# Mutating a minibinder against the sigma factor-binding protein Crl

The target was the sigma factor-binding protein Crl from Vibrionaceae.

Target sequence: MSDKLPLSHGRLKTRFTALGPYFREGKSDTERYFFDSLSVCVDAKKDPDAREFWGWWFEMTPEGEGFTYRYGFGLYDKKGDWVAKSIPREAQAAVDKTLTNFYAKLSALLDDELGLSLSPSQALTEPELACSE

Starting minibinder sequence: MSARALANLIRVLKHGIGQLLDDGVEEVDKEYPGASKKKLYRLYLKALKKAYKAIVKEAKKFMKKKKLSKKDRKKILKELKEDFNRYKKELQ

Here is the predicted structure of the unmutated complex.
């Protein structure tokens, strides 16, 4: 169930787009905002249309005067689909850094600028995120 | 190419600019730990231009290899330029 937010969908899309190359407008609508990160390329020698990436996806849903979120790690395959997989050790630090940076920016926008909450979804299966201050 | 494939390709290329920029910024910070804000800005901008040029070169090589349409080539290059401008504004 979506709640009435103080900003329009269009205004939110503008703000989320400004956070960085994370927001996926085509996977989002008024009830669901989707983000992801292609954090570490598996094999940069492949052509751009055949490359795969370790990274994460992040989804949030309006609830009350804010959002609930869930996220997952995996492989962004050459078809453009996220496949659930454990991040290899050599990529772990870089993947974690991109998620930490994104969450910090998103939290600052929602909480500090817009006065909107960001809380774990009941569906969250990964560790709860926190700002690194 | 299909709309989905084109969108995915653009996304991969844009992420490449960001990754190369992050690498360049890290190297600048490591090499110039006491640099002024003005000097850091100029070095970061140089890193951004280098990243952008590298990804555009890669994109053009791919466009030629795959014989992409003029419409697709134009859209890809436009999207990469918009991303460059966004990063440049953020560096200021």
């Amino acid at each position: 169930m979506s709640d009435k937010l103080p900003l329009s969908h269009g205004r939110l899309k503008t703000r989320f787009t400004a956070l960085g190359p994370y927001f996926r407008e085509g996977k989002s609508d008024t009830e669901r905002y989707f983000f992801d990160s292609l954090s570490v390329c598996v094999d940069a020698k492949k052509d751009p249309d055949a490359r795969e990436f370790w990274g994460w996806w992040f989804e949030m849903t309006p609830e009350g005067e804010g959002f609930t979120y869930r996220y997952g790690f995996g492989l962004y395959d050459k078809k453009g689909d996220w496949v659930a997989k454990s991040i290899p050790r050599e990529a772990q630090a870089a993947v974690d850094k991109t998620l930490t940076n994104f969450y910090a920016k998103l939290s600052a926008l929602l909480d500090d600028e817009l006065g909107l909450s960001l809380s774990p979804s009941q569906a969250l299966t990964e560790p709860e995120l926190a700002c690194s201050e | 190419m299909s709309a989905r494939a084109l969108a995915n390709l653009i996304r991969v290329l844009k992420h490449g600019i960001g990754q190369l920029l992050d690498d360049g910024v890290e190297e600048v910070d490591k090499e110039y730990p006491g640099a002024s804000k003005k000097k850091l800005y100029r070095l970061y901008l140089k890193a951004l231009k280098k990243a952008y040029k590298a990804i555009v070169k890669e994109a053009k090589k791919f466009m030629k290899k795959k014989k992409l349409s003029k419409k697709d080539r134009k859209k890809i290059l436009k999207e990469l330029k918009e991303d460059f401008n966004r990063y440049k504004k953020e560096l200021q």

All structures and binding effects described here were computed predictions, and none was measured in an experiment.

## 1. E to Q at position 90

In the starting binder, E90 on helix 3 only grazed target A18. When it became Q, contact with the target was predicted to strengthen, and this mutant became the current lead.

Q90 packed against target A18. A neutral amide is easier to shield from water than a charged carboxylate, which probably suited this small nonpolar neighbor.

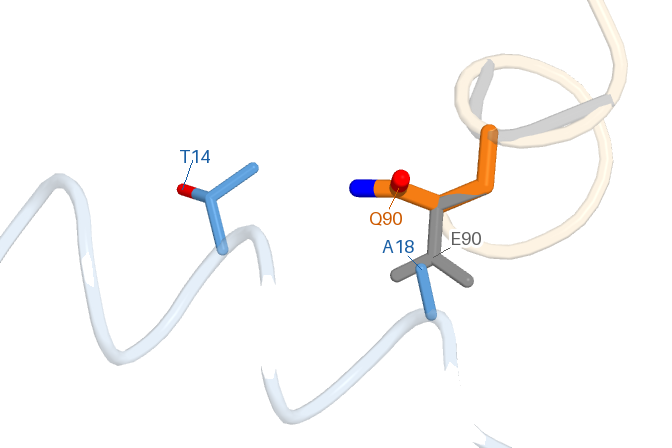
E to Q at position 90 near target T14 and A18, with the old binder laid onto the new pose, the old side chain gray, the new one orange and target residues blue. Dashes in these pictures mark polar contacts in a single prediction; the description keeps to bonds found in a majority of the models.

## 2. R to K at position 86

Binder R86, also on helix 3, rested against target T17. With K in its place, the modelled association seemed to hold, and the current lead was kept.

K86 made no steady contact with the target, which suggested that the packing on T17 had been worth little.

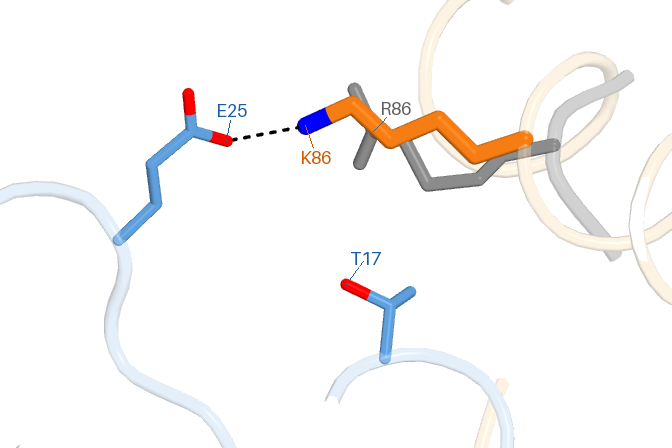
R to K at position 86, with target T17 and E25.

## 3. L to Y at position 9

Binder L9 on helix 1 lay against P48 in a target loop. There was reason to expect that Y here would make binding weaker, so L9 stayed.

Y9 only brushed target R51, and the binder shifted. Its M1 and S2 reached target P48 and D49, while its N8 lost hydrogen bonds to target Y76 and the K78 backbone. The larger ring probably did not fit where leucine had sat.

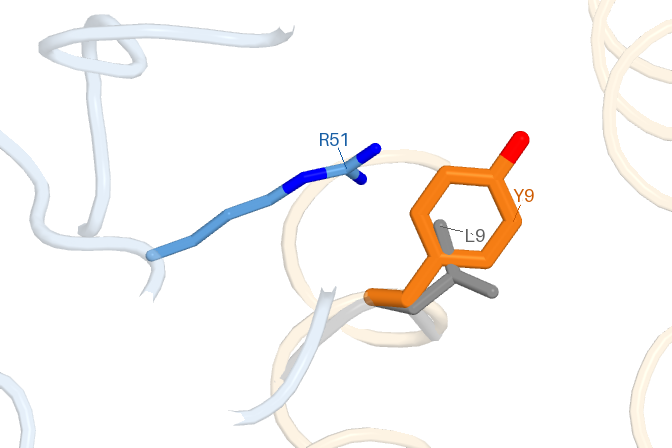
L to Y at position 9 near target R51, with the old binder laid onto the new pose.

## 4. R to E at position 11 and F to L at position 62

Binder R11 on helix 1 formed a salt bridge with target D36 and packed against the like-charged R24. Binder F62 on helix 2 covered target D47, P48 and D49. When both mutations were applied, contact was predicted to weaken, and neither was kept.

E11 paired with target R24 but placed its negative charge beside D36, while L62 touched the same loop residues as before. The charge reversal was a plausible cause, although this mutant could not separate the two mutations.

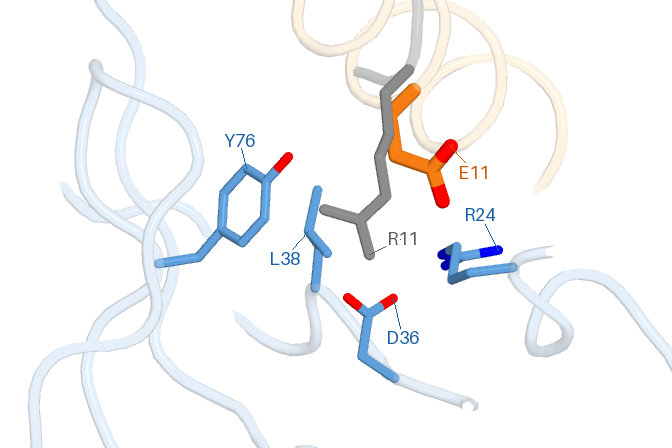
R to E at position 11, with target R24, D36, L38 and Y76.

## 5. Q to N at position 19

Binder Q19 on helix 1 hydrogen-bonded to the backbone of S39 in a target strand. With N there, the computed association seemed to improve, and N19 joined Q90 in the current lead.

N19 bonded to the backbone of target L38 instead. Binder H15 also gained packing on target Y22, and binder Y87 on target G20. Shortening the side chain by one methylene may have let the binder settle more snugly while keeping an amide against the strand.

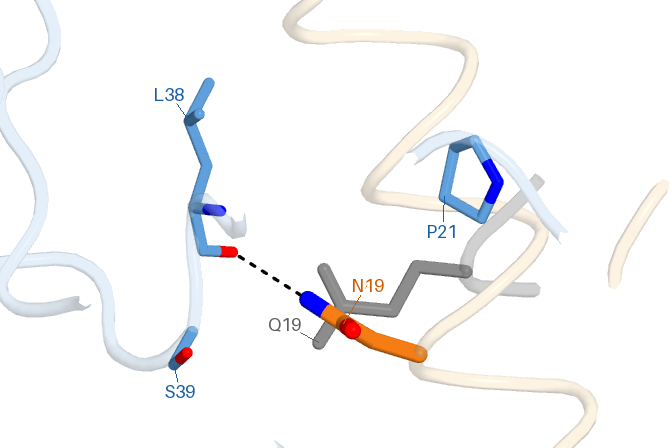
Q to N at position 19, with target P21, L38 and S39.

## 6. H to K at position 15

Binder H15 on helix 1 nestled among target P21, Y22, S37 and L38, hydrogen-bonding to the backbones of P21 and L38. There was reason to expect weaker binding with K, and the mutation was dropped.

K15 kept the bond to target L38 but packed on F53. Binder N19 lost its backbone bond, and binder D22 and E26 lost their salt bridges. A flexible lysine apparently could not replace a compact ring whose two nitrogens can bridge separate stretches of backbone.

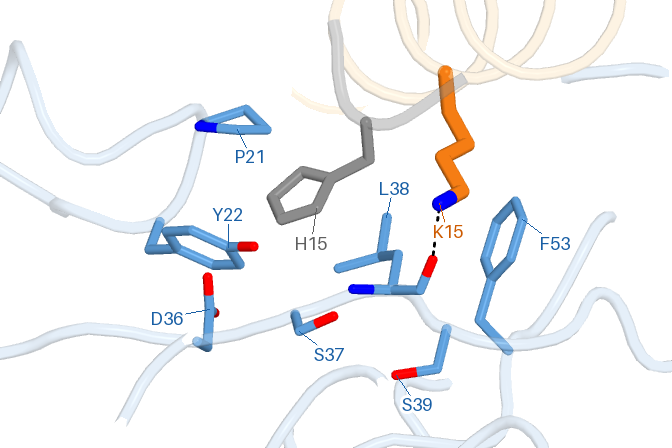
H to K at position 15, with target residues including P21, Y22, L38 and F53.

## 7. R to E at position 11

In the current lead, R11 paired with target D36, hydrogen-bonded to Y76 and lay against R24. When E was introduced alone, contact was predicted to weaken greatly, so R11 remained.

E11 again formed a salt bridge with target R24, but the links to D36 and Y76 were gone, and binder H15 lost its hold on target P21 and Y22. Arginine's favorable contacts probably outweighed the cost of a nearby positive charge, and may have helped seat H15 one helical turn away.

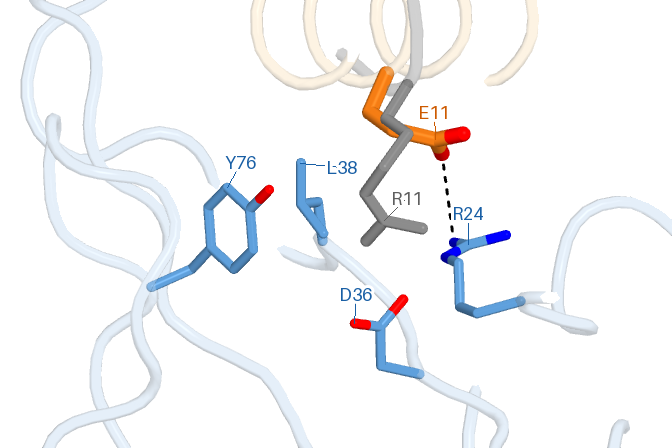
R to E at position 11, with target R24, D36, L38 and Y76.

## 8. D to F at position 83 and Y to Q at position 87

On binder helix 3, D83 had no lasting target contact and Y87 leaned on target G20. With both mutations, the predicted association seemed to improve, and both entered the current lead.

F83 packed on target G20 and P21, and Q87 hydrogen-bonded to the backbone of target A18. Binder N19 added a bond to the target S39 backbone. Glycine and proline plausibly offered a good surface for an aromatic ring, but neither mutation was tried alone, so the gain belonged to the pair.

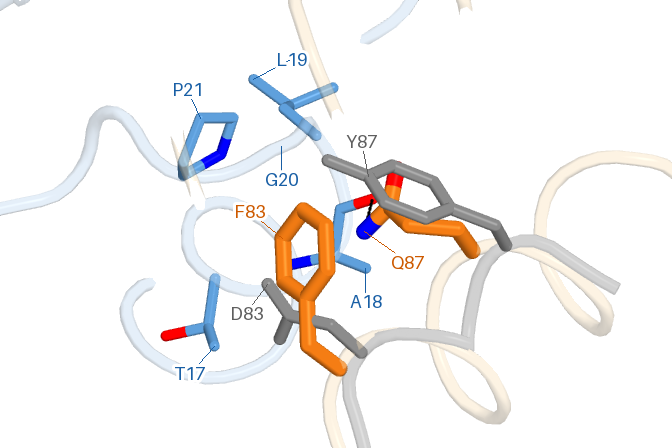
D to F at position 83 and Y to Q at position 87, with target T17 through P21.

## 9. N to E at position 8 and H to K at position 15

On binder helix 1, N8 bonded to the backbone of target K78, while H15 bridged target P21 and L38. There was reason to expect that these mutations would make binding much weaker, and they were discarded.

E8 paired with target R24 and bonded to Y76. K15 lay along target L38, S39 and F53, bonding to the L38 and S39 backbones, which binder N19 no longer held. Losing histidine probably contributed, as in mutant 6, but the share due to E8 remained unclear.

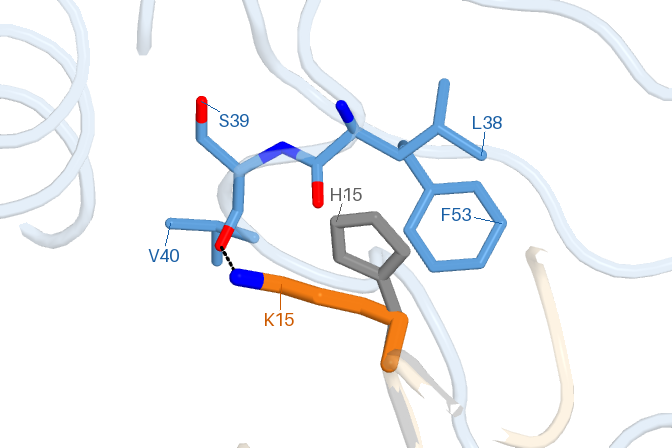
H to K at position 15 near target L38, S39, V40 and F53, with the old binder laid onto the new pose.

## 10. Q to S at position 90

Binder Q90 sat against target A18. When it was shortened to S, predicted binding persisted about unchanged, and the current lead kept Q90.

S90 scarcely reached target A18, and binder Q87 lost its bond there. Since these losses cost little, the gain in mutant 1 may have come more from removing the charge than from adding packing.

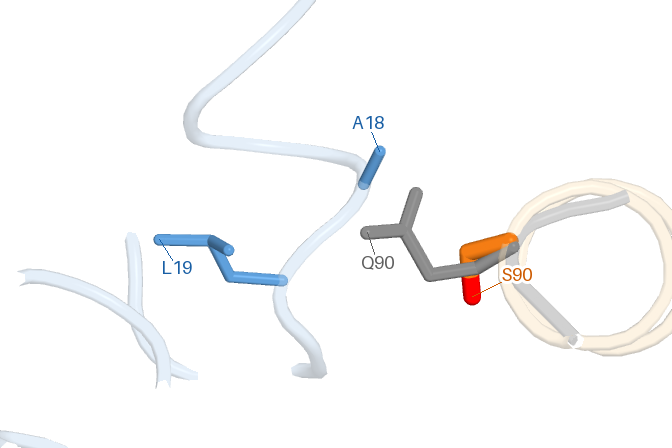
Q to S at position 90, with target A18 and L19.

## 11. R to L at position 86

Binder R86 still touched target T17. With L there, the modelled association seemed to hold, and the mutation was not carried forward.

L86 packed on target T17 and A18, while binder Q87 lost its bond to the A18 backbone. These changes may have offset each other, or both may have been minor.

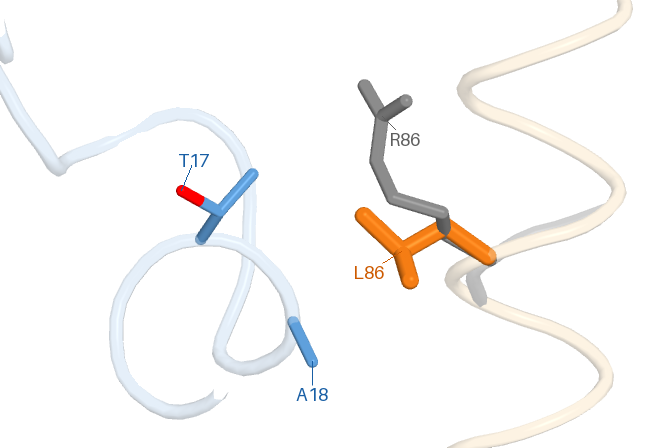
R to L at position 86, with target T17 and A18.

## 12. D to A at position 22

Binder D22 on helix 1 hydrogen-bonded to target Y22 and formed a salt bridge with target K105. Alanine was expected to make binding neither stronger nor weaker, and the current lead stood.

A22 had no stable target contact, and binder K66 lost its salt bridge with target D47. Such charged pairs may have gained little over interacting with water.

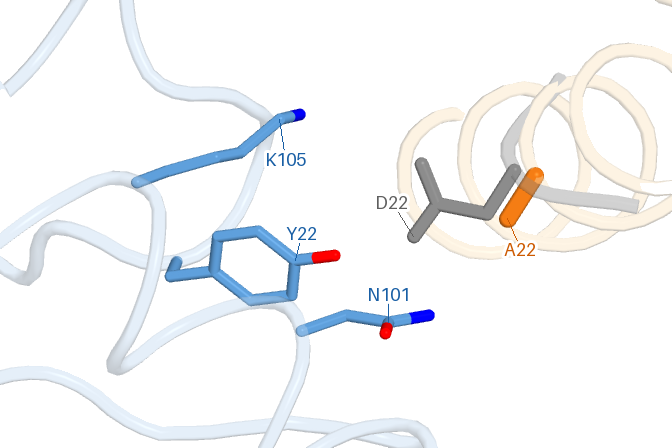
D to A at position 22, with target Y22, N101 and K105.

## 13. H to Y at position 15 and F to N at position 62

Binder H15 linked the target P21 and L38 backbones, and binder F62 covered the target loop from D47 to D49. When both were replaced, contact was predicted to weaken, so the pair was set aside.

Y15 bonded to the backbones of target P21, D36 and S37 and to the D36 side chain, with extensive packing. N62 touched target P48 and bonded to D49. These plentiful contacts did not explain the decline. Crowding by tyrosine or lost nonpolar cover on the loop could each have contributed.

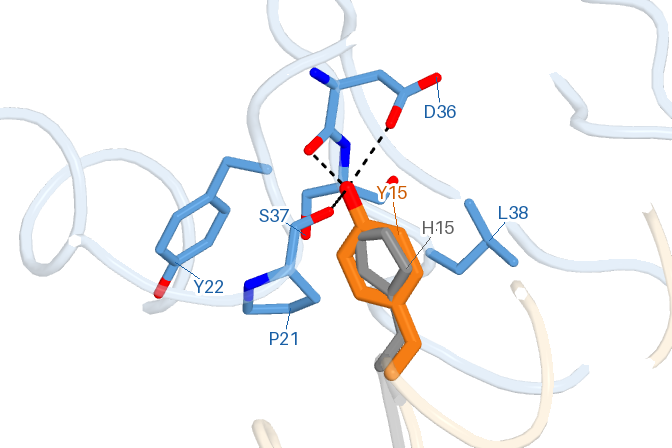
H to Y at position 15, with target P21, Y22, D36, S37 and L38.

## 14. E to M at position 26

Binder E26 on helix 1 formed a salt bridge with target K97. With M instead, the computed association seemed to hold, and E26 was retained.

M26 packed against target K97, so contact with the lysine's hydrocarbon stem may have made up for the lost charge pair.

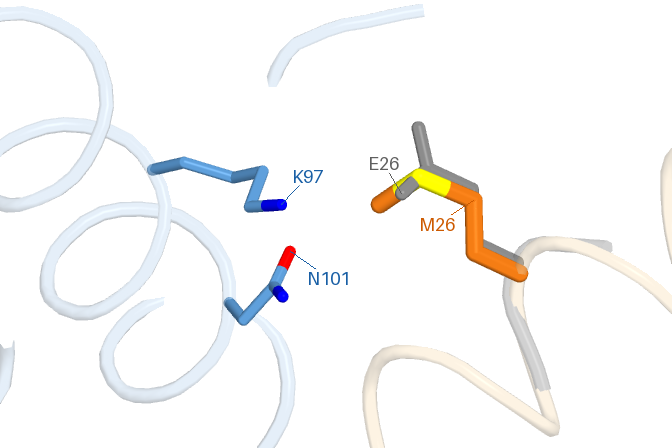
E to M at position 26, with target K97 and N101.

## 15. D to E at position 22 and Y to F at position 32

Binder D22 engaged target Y22 and K105, whereas Y32, in a binder loop, had no steady target partner. There was reason to expect about the same binding after both mutations, and neither was adopted.

E22 kept the salt bridge with target K105 and bonded to N101 in place of Y22, while F32 remained uninvolved. This fit the tolerance already seen at binder position 22.

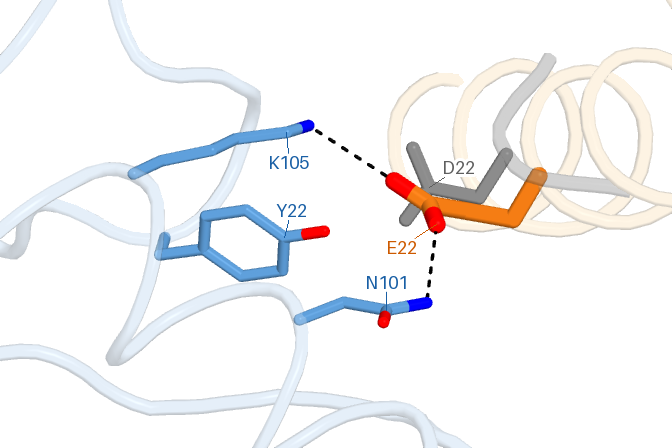
D to E at position 22, with target Y22, N101 and K105.

## 16. E to D at position 26

Binder E26 paired with target K97. When it was shortened to D, predicted binding stayed much the same, and the current lead was unchanged.

D26 preserved the salt bridge, probably because the flexible lysine could accommodate either length.

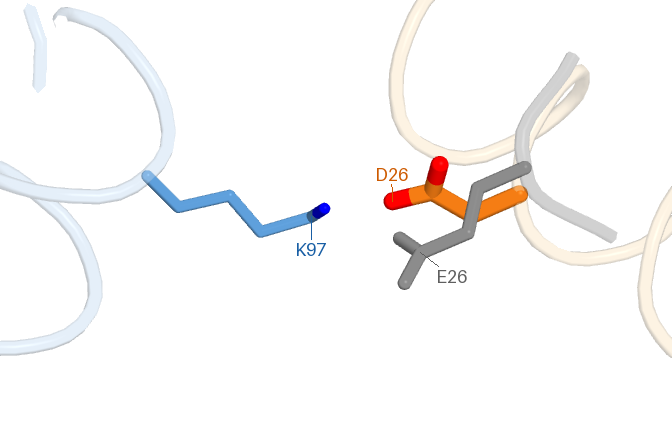
E to D at position 26, with target K97.

## The best design and what Crl wanted from a binder

The best design was mutant 8, which carried Q to N at position 19, D to F at position 83, Y to Q at position 87 and E to Q at position 90. It was predicted to bind far better than the start, and its interface was modelled with confidence.

Final sequence: MSARALANLIRVLKHGIGNLLDDGVEEVDKEYPGASKKKLYRLYLKALKKAYKAIVKEAKKFMKKKKLSKKDRKKILKELKEFFNRQKKQLQ

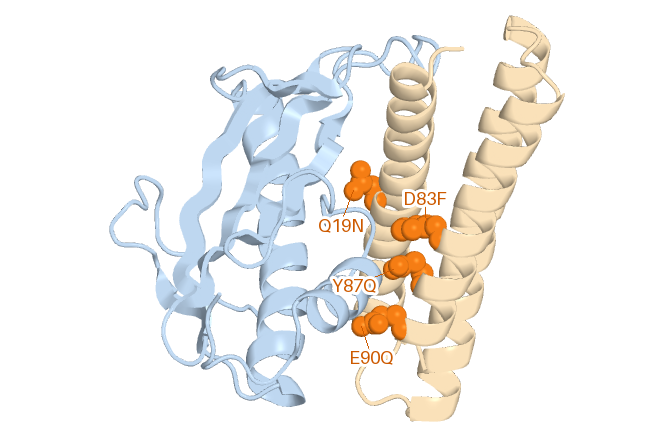
The final complex, with the target pale blue, the binder pale orange and side chains that differ from the start as orange spheres.

The predictions favored an interface centered on binder helix 1, with a positive R11 facing target D36, a compact H15 bridging the target P21 and L38 backbones, and a short amide, N19, against the target strand at L38 and S39. Binder L9 and F62 gave nonpolar cover to target P48, although F62 was never mutated alone. On helix 3, they favored an aromatic F83 together with a polar Q87, and an uncharged residue at position 90.

Binder positions 22, 26 and 86 tolerated every replacement tried. The changes to avoid, according to the predictions, were a negative charge at position 11, lysine at position 15 and a bulky tyrosine at position 9, along with the combination of Y15 and N62.